Minibinder design against a Sorangium carrier domain-containing protein

Target sequence: MKVRTKADVWRCVLETVEELMEDLDQEPGELTPDLTLMGDLGIKSMDVIHLILLLKDRIGRSLTYKDVFGEEQQPPGDLSLAQLSDLVCRGLRITA

Starting binder sequence: NREIIILIDWLEYLQEVLGELQEEFKKGSPSLKKKIRIFKEFFDEIEEDFAELVPELEKQGFKKEAEELKKKMEELVREFEELAKKN

The predicted pose of the binder on its target:
Amino acid sequence: MKVRTKADVWRCVLETVEELMEDLDQEPGELTPDLTLMGDLGIKSMDVIHLILLLKDRIGRSLTYKDVFGEEQQPPGDLSLAQLSDLVCRGLRITA
Amino acid sequence: NREIIILIDWLEYLQEVLGELQEEFKKGSPSLKKKIRIFKEFFDEIEEDFAELVPELEKQGFKKEAEELKKKMEELVREFEELAKKN
């Protein structure tokens, strides 16, 4: 899949979260940008790591954990879907 | 010291996830083997960064802090290897 825009990244995030939730036998309902991975969707830290791996596979070869967590290099707290999308955009150097 | 705080936070995060995996081992979770493989890939990336950053802290004069971080990482590696051997 070729990812070039913020909309492309958002679509990847949605598809990846849906894939993860199916793997967990959970129905996510409507996925909106302000829902949080741990607080609202109820996934655990290991599931966040799994989500990142699935994103890496869907987007392609250049995305690492450092690309997602950026310059701050802080471990993830509870991220909203919008925050995750923004982090991925930053890691892919996508501004528009 | 911001760099040391960042490294401590990552070690705590790794410990938290390892604890989750150890609990799944106790429960006999069927997905544990897959999660261990995923976690290993993630852990290896962080360990490589850690191996680069700790010597730099030593050069900056933070030898005691660097030693403590190194010991904690070595403990995490041992704990993870023990879990992986069982699965």
């Amino acid at each position: 899949m070729k990812v070039r825009t913020k909309a492309d990244v958002w679509r990847c995030v949605l598809e990846t979260v849906e894939e993860l939730m199916e793997d967990l036998d959970q129905e996510p309902g409507e996925l909106t940008p302000d829902l949080t991975l741990m607080g609202d969707l109820g996934i655990k830290s290991m599931d966040v790591i799994h989500l990142i791996l699935l994103l890496k596979d869907r987007i392609g070869r250049s995305l690492t954990y450092k690309d997602v967590f950026g310059e701050e290099q802080q471990p993830p707290g509870d991220l909203s879907l919008a925050q995750l999308s923004d982090l991925v955009c930053r890691g892919l150097r996508i501004t528009a | 010291n911001r760099e040391i705080i960042i490294l401590i936070d990552w070690l705590e995060y790794l410990q938290e996830v390892l604890g989750e995996l150890q609990e799944e081992f106790k429960k006999g979770s069927p997905s544990l083997k897959k999660k261990i493989r995923i976690f290993k890939e993630f852990f290896d990336e962080i360990e490589e960064d850690f191996a680069e950053l700790v010597p730099e802290l030593e050069k900056q004069g933070f030898k005691k802090e660097a030693e403590e971080l190194k010991k904690k990482m070595e403990e995490l590696v041992r704990e993870f290897e023990e879990l992986a051997k069982k699965n």

All structures and binding outcomes here are computed predictions, with no experiment behind them.

Variant 1. The edits were I6R and L21Y, in the binder's first helix. I6 had grazed target E72, Q73 and Q74, and L21 had rested on target M46. Predicted binding deteriorated versus the starting design, which remained the reference. Y21 still reached target M46, but binder K35, I38 and F39 lost it, perhaps crowded out by the ring.

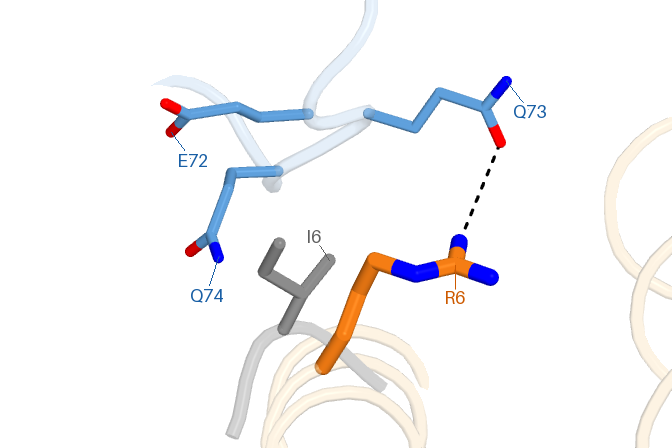
I6R near target E72, Q73 and Q74, with the old side chain gray, the new one orange and target residues blue. Here and below, any dashes link polar atoms that lie close in one sampled model; the text goes by what most predictions agree on, which may be fewer bonds.

Variant 2. This combined I8V, Y13L, S31R and I38L. Y13 had covered target S45, I49, P75 and P76, and I38 target M46, H50 and L53; I8 and S31 had no steady partners. Calculations indicated that the set favored complex formation, and it became the reference. L13 kept target I49 and P75, L38 met target L53, L54 and D57, and R31, in the binder's loop, paired with target D23. The added charge pairing may have helped, but no edit was isolated.

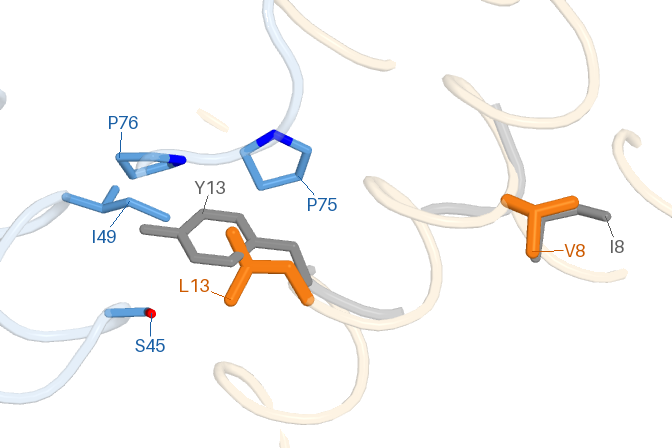
Y13L and I8V with target S45, I49, P75 and P76, the old binder overlaid on the new pose.

Variant 3. The edits were L13V, K34H, L38E and F39H. K34 had paired with target E19 and D57, while the other three had covered a largely hydrophobic surface including target I49 and L53. With these edits, predicted binding weakened sharply. No reliable pose emerged; polar groups at 38 and 39 probably suited that surface poorly.

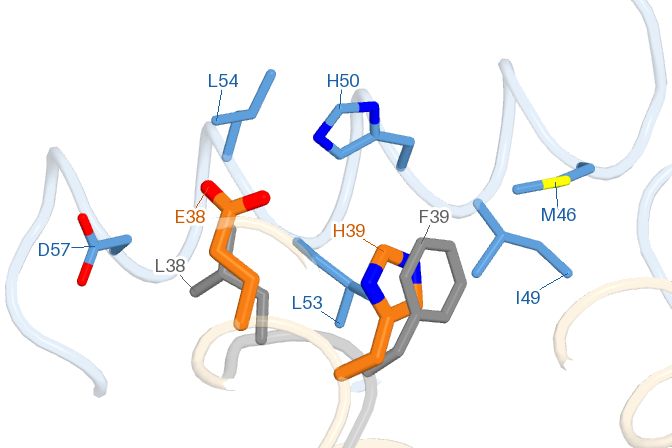
F39H and L38E modelled on the earlier pose, with target M46, I49, H50, L53, L54 and D57.

Variant 4. F39L replaced a ring in the binder's second helix that had lain against target M46, I49, H50 and L53. According to the prediction, it made the binder worse at holding the target. Leucine reached only target M46 and I49, and salt bridges to target D23 and D57 disappeared. The site apparently needed the ring's breadth.

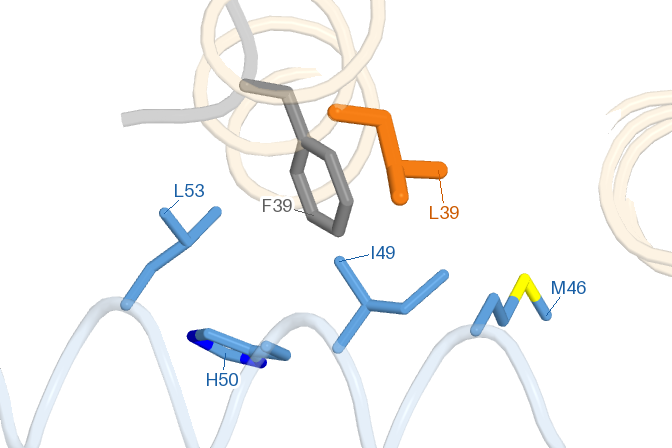
F39L with target M46, I49, H50 and L53.

Variant 5. K34R came with D49W. K34 had paired with target E19 and D57; D49 had hydrogen-bonded to target Y65 and paired with target K66. The binder's hold was predicted to loosen. R34 preserved both salt bridges, whereas W49 only brushed target Q73, making loss of the aspartate the likelier cause.

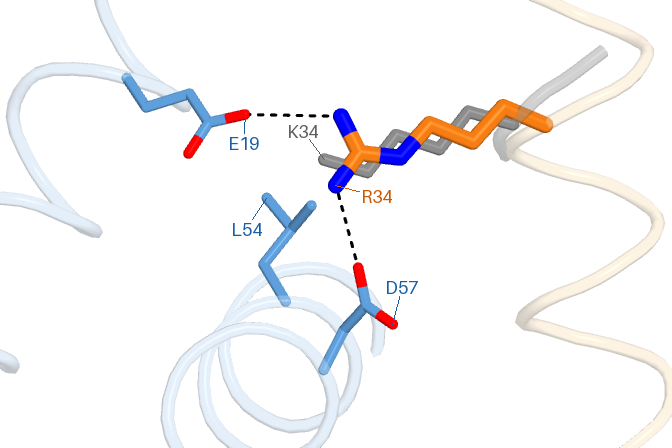
K34R with target E19, L54 and D57.

Variant 6. The edits were I6T, D9Y, L38D and F42W. I6 had touched target Q74, D9 target P75, L38 target L53, L54 and D57, and F42 target I49, L53 and Y65. Predicted binding fell far below the reference, without a dependable pose. An acid beside the target's leucines and an oversized ring at 42 were both plausible causes.

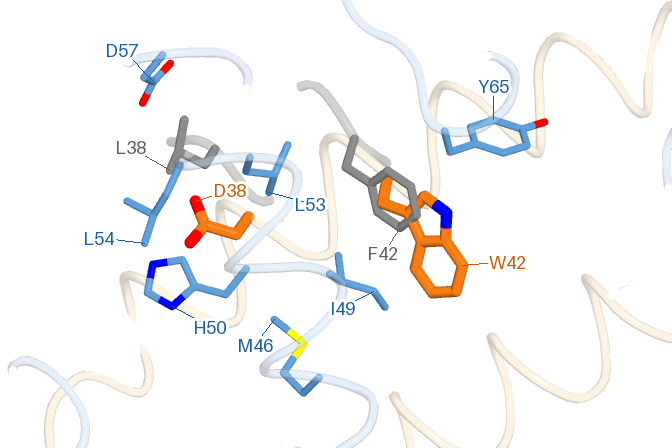
L38D and F42W with target M46, I49, H50, L53, L54, D57 and Y65.

Variant 7. This joined E20R, R31S, K35A and E45D. E20 had rested on target M46 and K35 on target H50; R31 had paired with target D23, and E45 with target K56 while leaning on target Y65. Calculations indicated that the set disfavored complex formation. R20 gained a salt bridge to target D47, but the three shortened side chains lost nearly all their contacts, probably outweighing it.

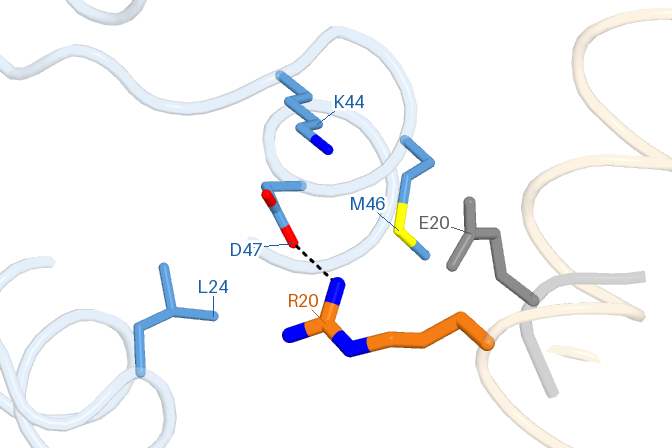
E20R with target L24, K44, M46 and D47.

Variant 8. D9Y and I46R changed residues that had touched target P75 and Y65, respectively. With both, predicted binding held about steady, and the reference was kept. Y9 still lay on target P75, while R46 found no lasting partner. Either both positions were tolerant or the effects cancelled.

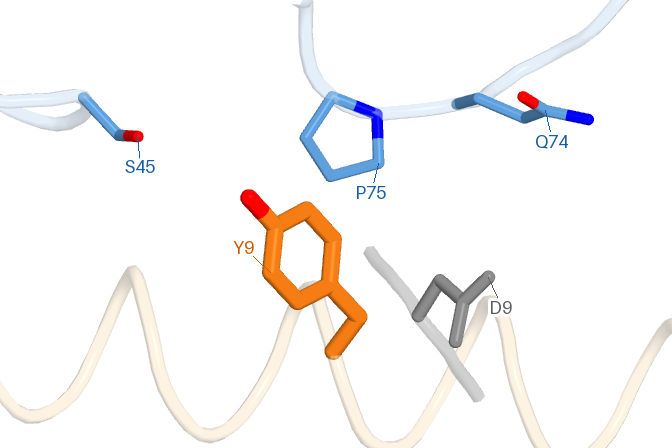
D9Y with target S45, Q74 and P75.

Variant 9. V17A trimmed a first-helix residue that had rested on target M46. According to the prediction, it made the binder better at holding the target, and this became the reference. The pose shifted: A17 met target S45 and M46, binder E16 hydrogen-bonded to target S45, and binder W10 reached target I52. The smaller side chain probably let the helix settle more snugly.

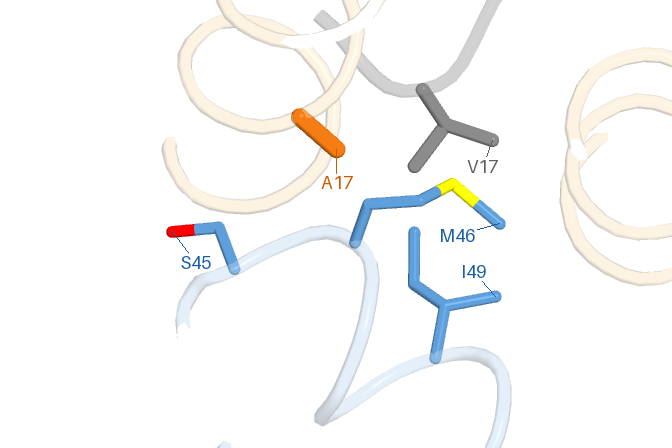
V17A with target S45, M46 and I49.

Variant 10. The edits were E16D, L21F, R31K and F42L. E16 had hydrogen-bonded to target S45, L21 had touched target M46, R31 had held target D23 and D25, and F42 had spanned target I49, I52, L53 and Y65. The predicted hold loosened greatly. D16 lost the hydrogen bond, K31 lost target D25 and L42 lost target I52, each suggesting insufficient reach. As in variant 1, a ring at 21 accompanied loss of target M46 by binder K35 and F39.

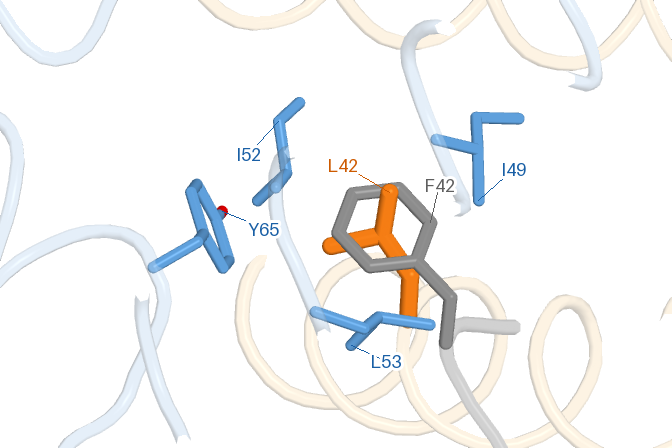
F42L with target I49, I52, L53 and Y65.

Variant 11. This combined A17L, L38G, E45S and D49E. A17 had faced target S45 and M46, L38 target H50 and L53, and the two acids target K56, Y65 and K66. Predicted binding deteriorated severely, leaving no credible pose. Leucine may have overfilled position 17, while glycine and serine removed packing and charge pairing.

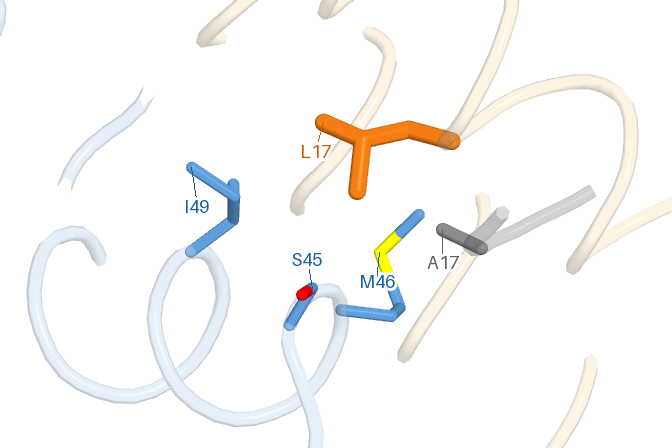
A17L with target S45, M46 and I49.

Variant 12. The edits were R31K, K35R, F42Y and E47S. R31 had held target D23 and D25, K35 had touched target M46, F42 had covered target I49, I52, L53 and Y65, and E47 had no steady partner. Calculations indicated that these strongly disfavored complex formation. Y42 kept its neighbors and R35 gained target D47, but K31 lost target D25, and binder W10 lost target I52 and its hydrogen bond. A hydroxyl in hydrophobic surroundings may have been costly, though the contacts did not settle the cause.

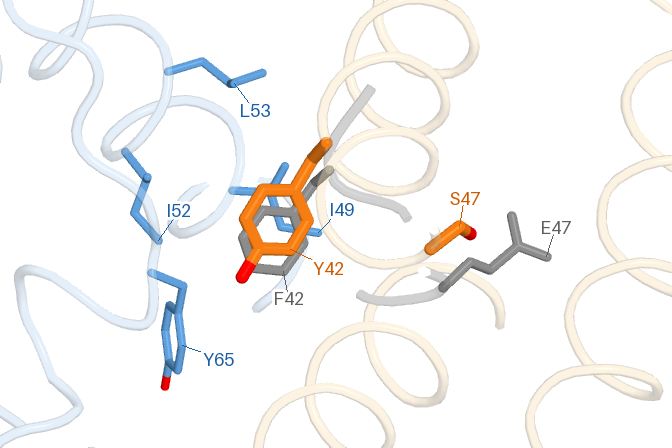
F42Y and E47S with target I49, I52, L53 and Y65.

Variant 13. E41D shortened a second-helix side chain that had leaned on target L53. With it, predicted binding weakened greatly. D41 made no stable contact, the pose shifted, and binder W10 lost target I52, Y65 and its hydrogen bond to target Q73. Since the charge was unchanged, length probably mattered.

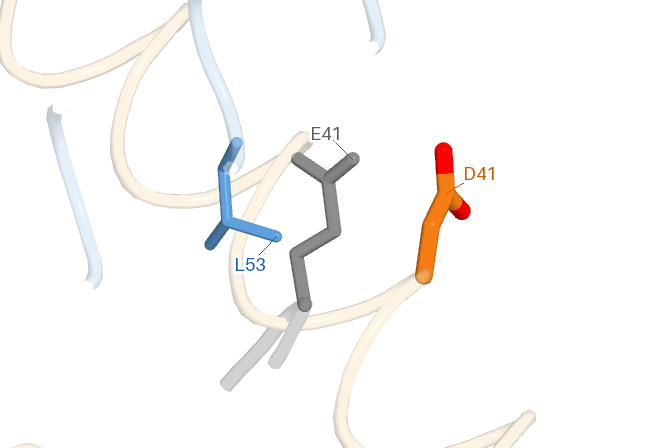
E41D with target L53.

Variant 14. L14V came with E20R. L14 had grazed target I49; E20 had lain on target K44 and S45 and hydrogen-bonded to the backbone of target S45 and M46. The pair was predicted to make the binder worse at holding the target. V14 lost contact, and R20 paired with target D47 in a shifted pose. Arginine probably could not replace an acid accepting hydrogen bonds at the start of the target's helix.

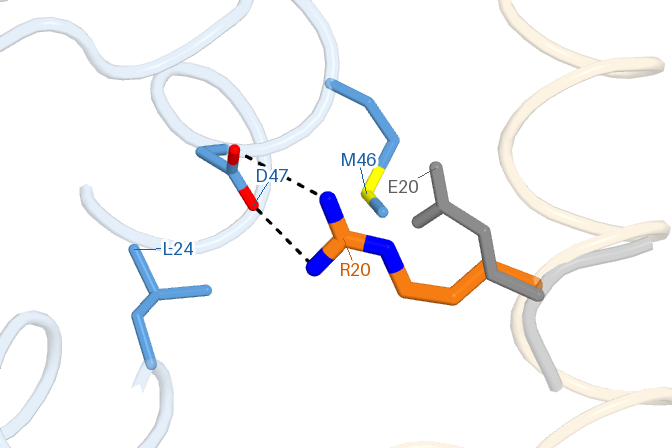
E20R with target L24, M46 and D47, the old binder overlaid on the new pose.

Variant 15. The edits were W10H, E41D, E45R and I46V. W10 had nestled among target I52, Y65, F69 and Q73 through P75; E41 had touched target L53, E45 had paired with target K56, and I46 had touched target Y65. The hold was predicted to loosen drastically. H10 retained only target Y65, V46 lost it, and R45 put positive charge beside target K56. All were plausible costs, though E41D alone had already caused a large predicted drop.

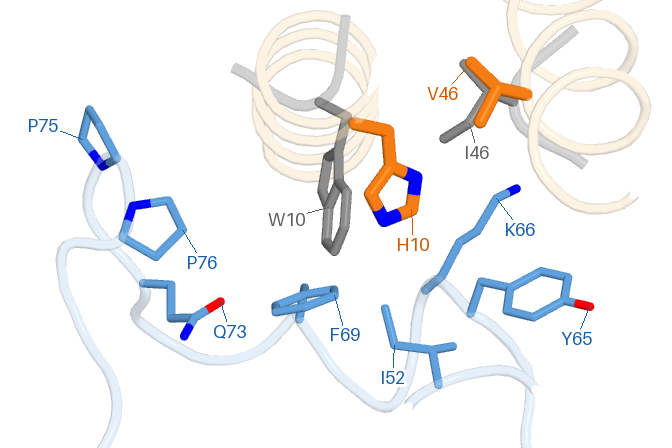
W10H and I46V with target I52, Y65, K66, F69, Q73, P75 and P76.

Variant 16. This joined I6L, W10M, A17V and D49E. I6 had touched target Q73, W10 had filled the site around target F69, A17 had faced target S45 and M46, and D49 had held target Y65 and K66. Predicted binding dropped far below the reference. In a shifted pose, M10 had no steady contact and E49 turned to target Q73. Losing the large ring probably compounded the reversal of V17A.

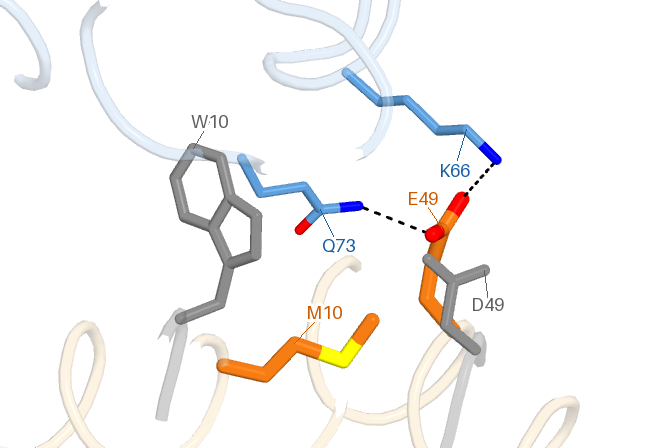
W10M and D49E with target K66 and Q73, the old binder overlaid on the new pose.

Variant 17. D9S and E41K changed residues that had rested on target P75 and L53, respectively. Calculations indicated that the pair favored complex formation, and it became the reference. S9 kept target P75 and added a hydrogen bond to target Q74, while K41 still lay on target L53. The new bond may have helped, and lysine apparently supplied enough length, but neither edit was tested alone.

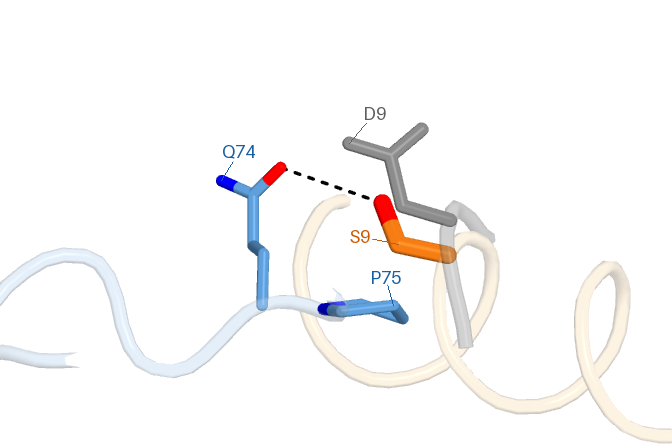
D9S with target Q74 and P75.

Variant 17 was the best design overall, with a confidently modelled interface and predicted binding far better than the start. It carried I8V, D9S, Y13L, V17A, S31R, I38L and E41K.

Final binder sequence: NREIIILVSWLELLQEALGELQEEFKKGSPRLKKKIRLFKKFFDEIEEDFAELVPELEKQGFKKEAEELKKKMEELVREFEELAKKN

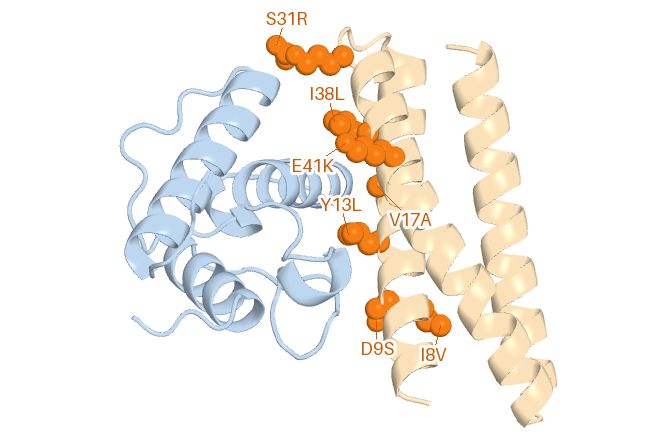
The final complex, with the target pale blue, the binder pale orange and side chains that differ from the start as orange spheres.

The predictions favored a hydrophobic center on the binder: W10 among target Y65, F69 and P75, and L38, F39 and F42 across target M46, I49, I52 and L53. They preferred a small residue at binder position 17, facing target S45 and M46, and a long side chain of either charge at 41, over target L53. Around this center, the best design used E16 and E20 to hydrogen-bond near target S45, S9 for target Q74, R31 and K34 for target D23 and D25, and E45 and D49 for target K56, Y65 and K66.

The clearest predicted things to avoid were valine at 17, leucine at 39 and aspartate at 41, each compared singly. Evidence from combined edits was less certain, but also weighed against acids or glycine at 38, rings at 21, arginine at 20 and replacing W10, R31, F42, E45 or D49.